Tuning a nanobody against a putative Se/S carrier-like protein

The target, a putative Se/S carrier protein-like domain-containing protein from Denitrobacterium detoxificans: MRLFSGKTETALVVAFDSTASAFAFSDAAGPAGIEGRLVPTPRSLSAGCGMAWRGAPASRESVESLLAAEGIDDARIALLQLK

The starting binder, a 125-residue nanobody: EVQLVESGGGLVQPGGSLRLSCAASGVTGRIWAMGWFRQAPGKGREFVATHSDVYGIIRTNYADSVKGRFTISRDNAGNSVYLQMNSLRAEDTAVYYCLFHTTDPDDPGDVDQYWGQGTQVTVSS

Modelled complex:
């Protein structure tokens, strides 16, 4: 299922050092109303566990709040141009 | 239609072993990650183990609670994932779900995830 536009666009990307953190975040994001999906980590963010979360740039503050609420301290947030 | 079918669950005594299998059919995208989650009665779904292949980099990861006891593996065709569970404990009692993540190599924004229906593992004397 296509969640994203299919055109190159600015995306909010959260990269994680651990897979447990990636899944914990993704599982919490849905109930918190934060739309997004786990994706293979974009090549421009080649560090970490190979899993990243992608969502809309407007979600940045909600994402930061959720990371803090979940105690996730191994994440990095970036704005990237992705297809 | 994508279908994930888990098998290998059952009743086992503490200290015993089980091997879970999950087979995918109908997958048209590239499977870049496969994993196992579990849900005990009255608890949320808990991460257990993953196998991922991202740009040719293979990683396996485990929850701390299962490290050294559980091993995830994948068949050569990549459509099946396994969980070898050794030294089982009562706290491992749960429904175990497999999870596959896919992407379309021609459309990287087209990602999906698929869950199996679950297989029961019960560890009891």
């Amino acid at each position: 299922m296509r969640l994203f536009s299919g055109k190159t666009e600015t995306a909010l990307v959260v990269a994680f050092d651990s897979t447990a953190s990636a899944f914990a975040f993704s599982d919490a994001a849905g109930p918190a109303g934060i739309e997004g999906r786990l994706v293979p980590t974009p090549r421009s963010l080649s560090a970490g566990c190979g899993m990243a979360w992608r969502g809309a740039p407007a979600s940045r503050e909600s994402v930061e709040s959720l990371l803090a609420a979940e105690g996730i301290d191994d994440a990095r947030i970036a704005l990237l141009q992705l297809k | 239609e994508v279908q994930l079918v888990e098998s290998g669950g059952g009743l086992v005594q503490p200290g015993g072993s089980l091997r879970l299998s999950c087979a995918a059919s109908g997958v048209t995208g590239r499977i870049w990650a496969m994993g196992w989650f579990r849900q005990a009665p009255g608890k949320g779904r808990e991460f257990v183990a993953t196998h991922s292949d991202v740009y040719g980099i293979i990683r396996t990861n485990y929850a701390d609670s299962v490290k050294g006891r559980f091993t995830i593996s994948r068949d050569n065709a990549g459509n099946s994932v396994y969980l070898q569970m050794n030294s089982l404990r009562a706290e491992d009692t749960a429904v175990y779900y497999c999870l596959f993540h896919t992407t379309d190599p021609d459309d990287p924004g087209d990602v999906d995830q698929y869950w199996g229906q679950g297989t029961q593992v019960t560890v009891s004397s």

The site takes in a target helix (T19, A20, F23), a strand (R37 to P40), the following loop through to M51, and both chain ends. The binder's framework residues F37, F47 and N61 meet the helix, W32 in CDR1 lies against the strand, CDR2 follows the loop, and CDR3 reaches across the strand to the termini. Numbering is sequential along each chain, not an antibody scheme.

Every structure and binding outcome here is computed, and none has been measured. Each round makes one swap in the binder and compares it with the current lead.

Round 1. With T103V introduced, the predicted affinity for the target rises. In CDR3, T103 only grazes the target's P40, whereas valine settles against it. Trading a hydroxyl for a methyl probably suits the nonpolar proline ring. The binder's H101 also gains contact with target M51, and the backbone of its D106 hydrogen-bonds to target K83. T103V is carried forward.

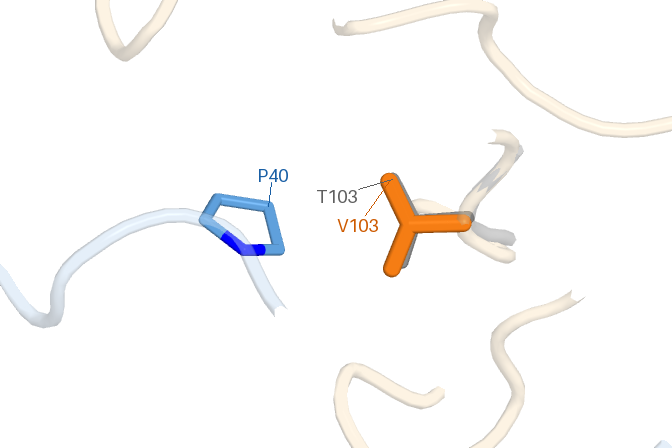
T103V beside target P40, with the old side chain in gray, the new one in orange and target residues in blue. These views use one predicted model apiece and draw its polar contacts as dashes; only those that persist from model to model count as bonds in the text.

Round 2. Relative to the current lead, T50R is predicted to bind far worse. T50 in CDR2 rests against T19 and F23 of the target helix. The arginine variant yields no reliable model of the complex, so there are no new contacts to inspect. A long, charged side chain plausibly cannot fit where threonine does, and T50 stays.

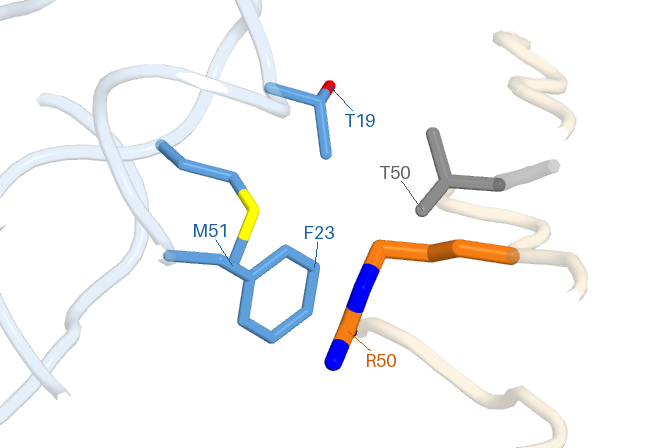
T50R with target T19, F23 and M51.

Round 3. H101P is likely a major setback for predicted binding. H101 in CDR3 touches the target's F23, L38 and M51, and with proline the binder can no longer be placed with confidence. Proline removes the imidazole ring and the backbone NH while restricting the chain's shape, and any of these could be responsible. The histidine is kept.

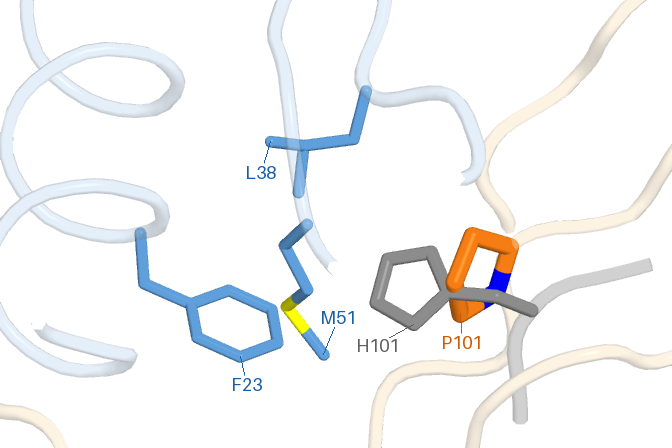
H101P with target F23, L38 and M51.

Round 4. With V54I installed, the design is expected to be an inferior binder. Both side chains at this CDR2 position touch the target's P40 and G50. Elsewhere, though, binder H101 leaves target M51, D106 loses its bond to target K83, and D110 loses one to the backbone of target R2. The extra carbon may nudge the whole binder out of position, so valine remains.

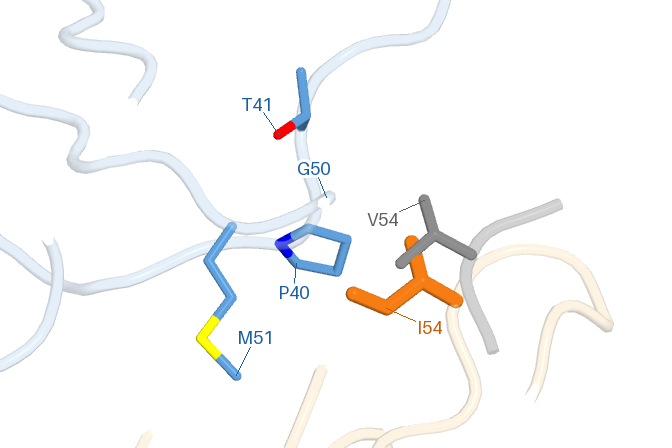
V54I with target P40, T41, G50 and M51.

Round 5. The computed verdict on R59K is essentially unchanged binding. Like arginine, lysine at this CDR2 position hydrogen-bonds to the backbone of target G48 and lies along C49. Either long, positive side chain seems able to do that job. The current lead keeps R59.

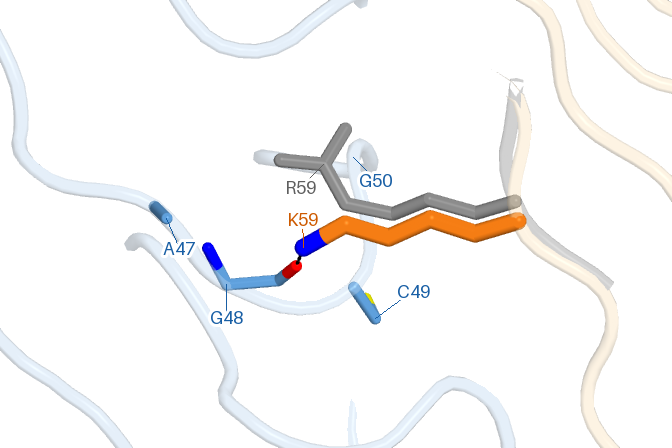
R59K beside the target loop from A47 to G50.

Round 6. V103P has a strongly unfavorable effect on predicted binding. Valine sits against the target's P40, but the proline variant gives no trustworthy bound structure. Since proline is also small and nonpolar, and even threonine permits a complex, the likely problem is its constraint on the CDR3 backbone. V103 stays.

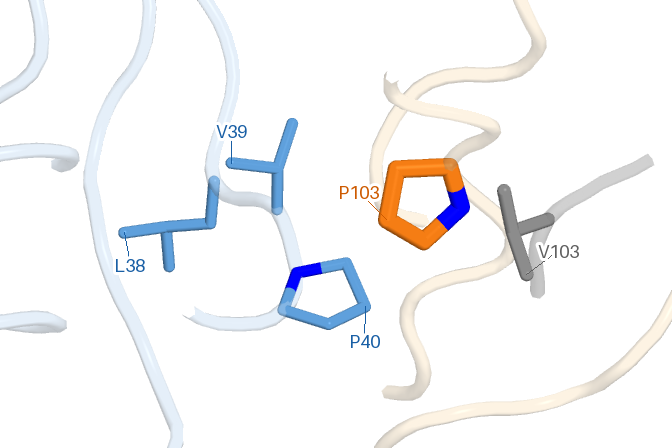
V103P with target L38, V39 and P40.

Round 7. With V111W introduced, the modelled affinity falls. V111 in CDR3 touches the target's R37 and V39. Tryptophan keeps those, reaches F4 and P40, and forms a backbone hydrogen bond with M1, while binder P108 and G109 also engage the target's N-terminal stretch. CDR2 loses ground, however: T50 leaves target T19, V54 leaves G50, and R59 loses its bond to G48. The bulky ring apparently gains at one side of the interface by loosening the other, and it is dropped.

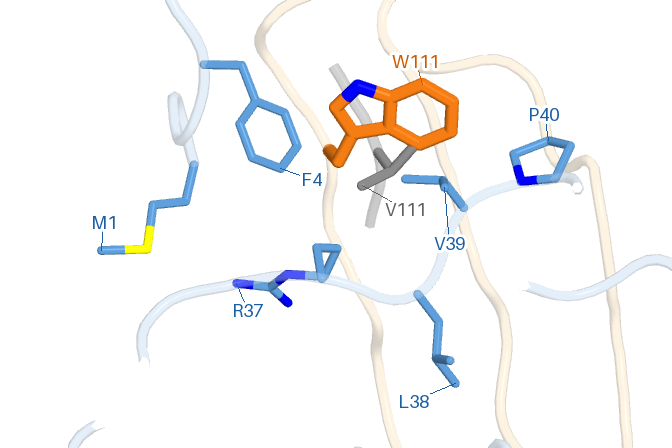
V111W with target M1, F4 and R37 to P40.

Round 8. Relative to the current lead, S52E is predicted to bind better. S52 in CDR2 only brushes the target's C49. Glutamate reaches further, hydrogen-bonding to target T19 and the backbone of G50, and resting against G50 too. Bridging helix and loop seems to outweigh the losses, as binder H101 moves off target F23 and M51 and D110 gives up its bond to the backbone of M1. S52E joins T103V in the current lead.

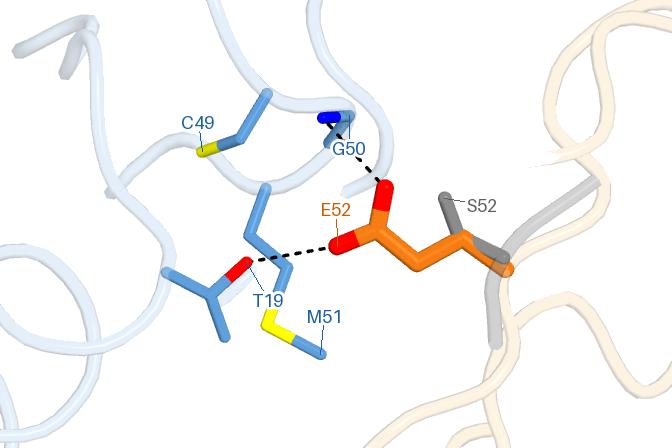
S52E with target T19, C49, G50 and M51.

Round 9. Q113R is likely a wash in the predictions. Neither residue at this CDR3 position makes lasting contact with the target, so the added charge has no evident partner. Binder R59 loses its bond to target G48 at no clear cost. Q113 is retained.

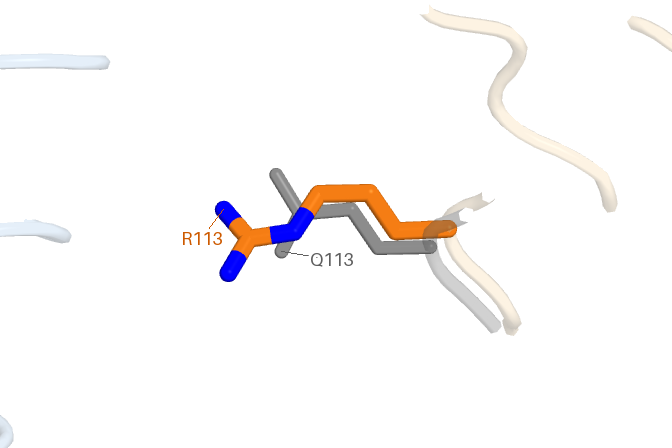
Q113R, with no target residue near enough to draw.

Round 10. With E52Q installed, the design should prove a weaker binder, according to the models. Glutamine keeps the hydrogen bond to target T19, but bonds to the backbone of C49 instead of G50 and no longer rests on G50. New contacts from binder D110 and D112 to target M1 do not make up for it. The side chains are nearly the same size, which suggests that the carboxylate, a strong hydrogen-bond acceptor, matters as well as reach. E52 stays.

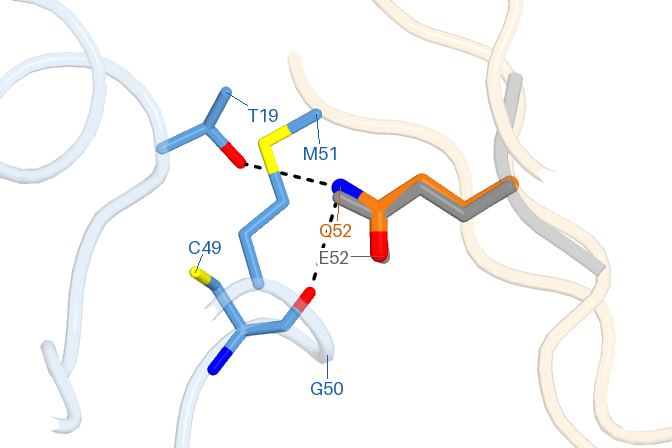
E52Q with target T19, C49, G50 and M51.

Round 11. The verdict on D106E is about the same predicted binding. D106 in CDR3 hydrogen-bonds through its backbone to the target's K83, while glutamate makes no persistent contact. That bond therefore looks dispensable, and the current lead is unchanged.

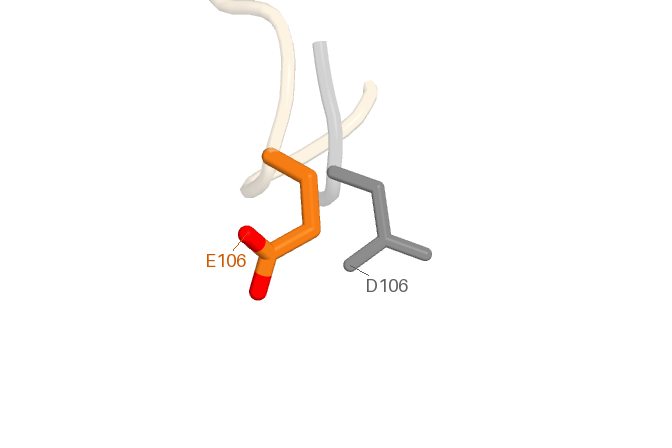
D106E, with no target residue within drawing range.

Round 12. Y55S comes out neutral for computed binding. Y55 in CDR2 leans on the target's R43. Serine still touches R43 and adds a hydrogen bond to it, while binder T50 loses contact with target T19 and R59 loses its bond to G48. The gain and losses may cancel, and the aromatic ring does not appear essential. The swap is not adopted.

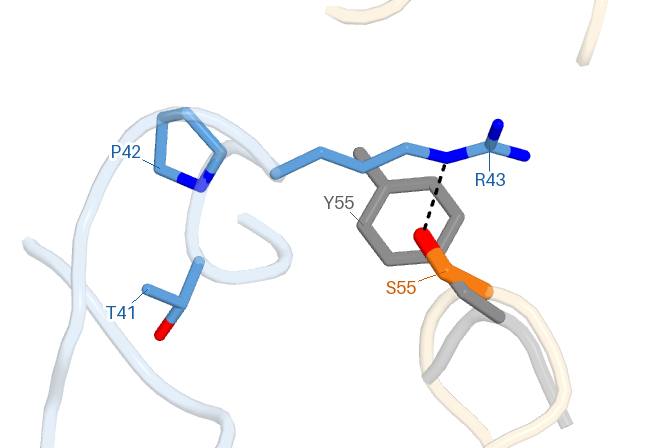
Y55S with target T41, P42 and R43.

Round 13. With R59Y introduced, the predicted affinity rises. Tyrosine gives up arginine's hydrogen bond to the backbone of target G48 and instead lies across G48, C49 and G50. Glycines leave the backbone exposed, so a flat ring can probably cover this loop better than a flexible arginine or lysine. Binder H101 also regains target M51. R59Y is carried forward with T103V+S52E.

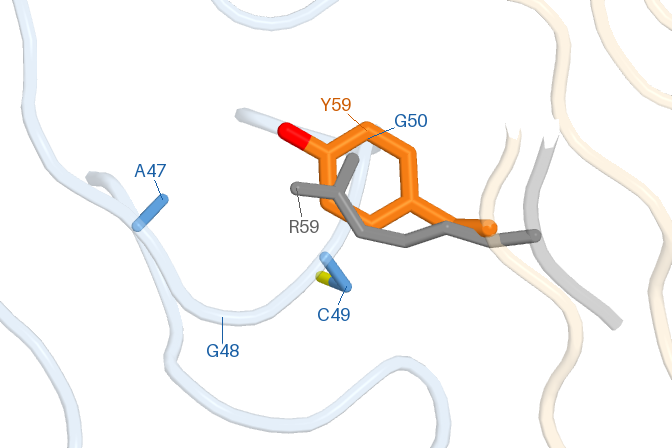
R59Y against target A47, G48, C49 and G50.

Round 14. Relative to the current lead, R30E is expected to bind about the same. R30 in CDR1 only skims the target's P40, and glutamate makes no stable contact. Tolerance of a full charge reversal suggests that this position contributes little. R30 stays.

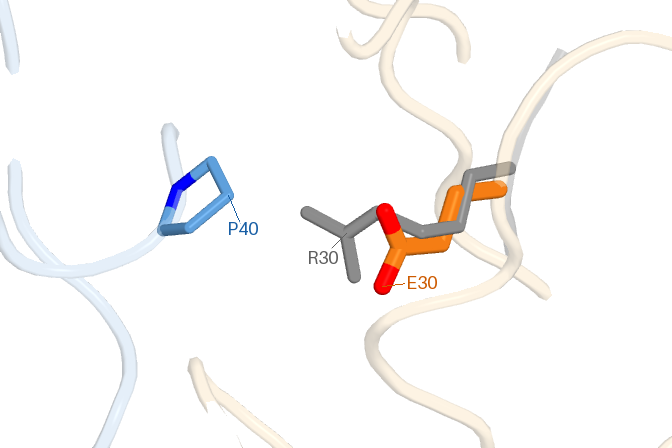
R30E near target P40.

Round 15. Y59D is likely a setback for modelled binding. Where tyrosine covers the target's G48, C49 and G50, aspartate hardly reaches G48. A short, charged side chain leaves most of that surface bare, which supports the idea that coverage is what counts here. Y59 is kept.

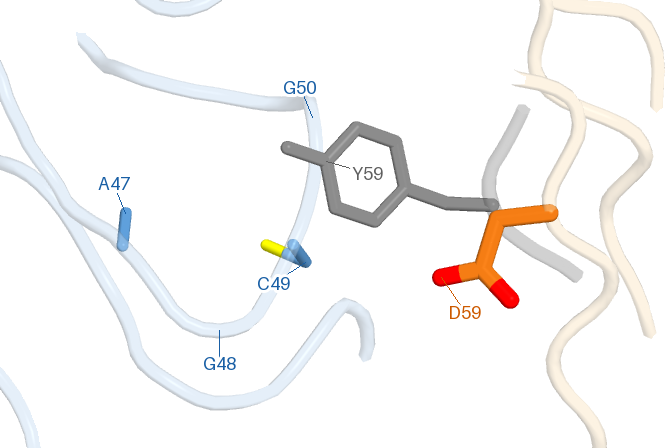
Y59D with the target loop from A47 to G50.

Round 16. With G109R installed, the design is predicted to be an equivalent binder. G109 in CDR3 makes only glancing contact with the target's R2, R54 and K83. Arginine forms a salt bridge with target E9, but also presses against the positive R54. Attraction and repulsion may offset each other, and the swap is left out.

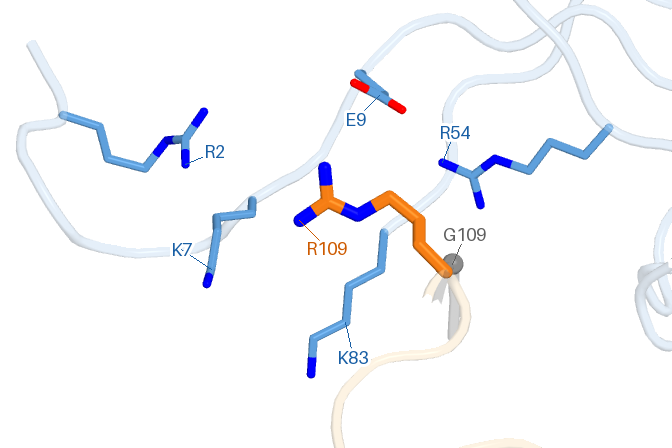
G109R with target R2, K7, E9, R54 and K83.

The best design overall is T103V+S52E+R59Y, predicted to bind far better than the start and with a confidently modelled interface: EVQLVESGGGLVQPGGSLRLSCAASGVTGRIWAMGWFRQAPGKGREFVATHEDVYGIIYTNYADSVKGRFTISRDNAGNSVYLQMNSLRAEDTAVYYCLFHTVDPDDPGDVDQYWGQGTQVTVSS

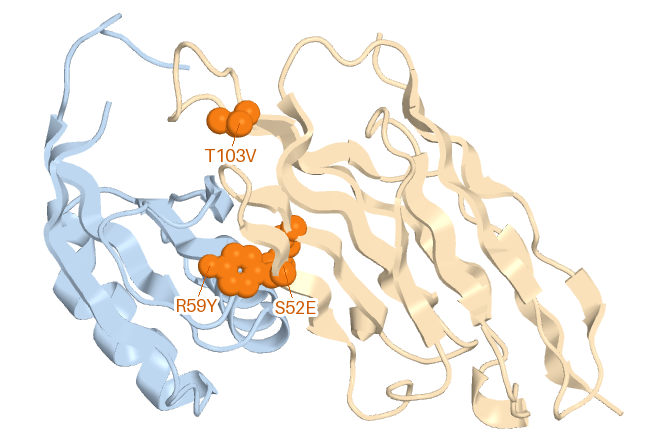
The final complex, with the target in pale blue, the binder in pale orange and the side chains changed from the start as orange spheres.

So what does this target want? The predictions favor a small nonpolar residue at binder position 103 against target P40, a glutamate at 52 linking target T19 to the G50 backbone, and a tyrosine at 59 spread over target G48 to G50. They also favor keeping the binder's compact T50, V54 and V111, along with H101 against target L38 and M51. The binder's W32 on the strand, its F37, F47, N61 and L99 on the helix, and its D107 salt bridge to target R2 are present at both start and finish, though no swap tests them.

The models disfavor proline at binder positions 101 and 103, extra bulk at 50, 54 and 111, glutamine in place of E52, and aspartate at 59. The swaps tried at 30, 55, 106, 109 and 113 make little predicted difference. Extra contacts alone are a poor guide here: the predicted gains come from side chains that fit the surface around the target's P40, T19 and glycine-rich loop.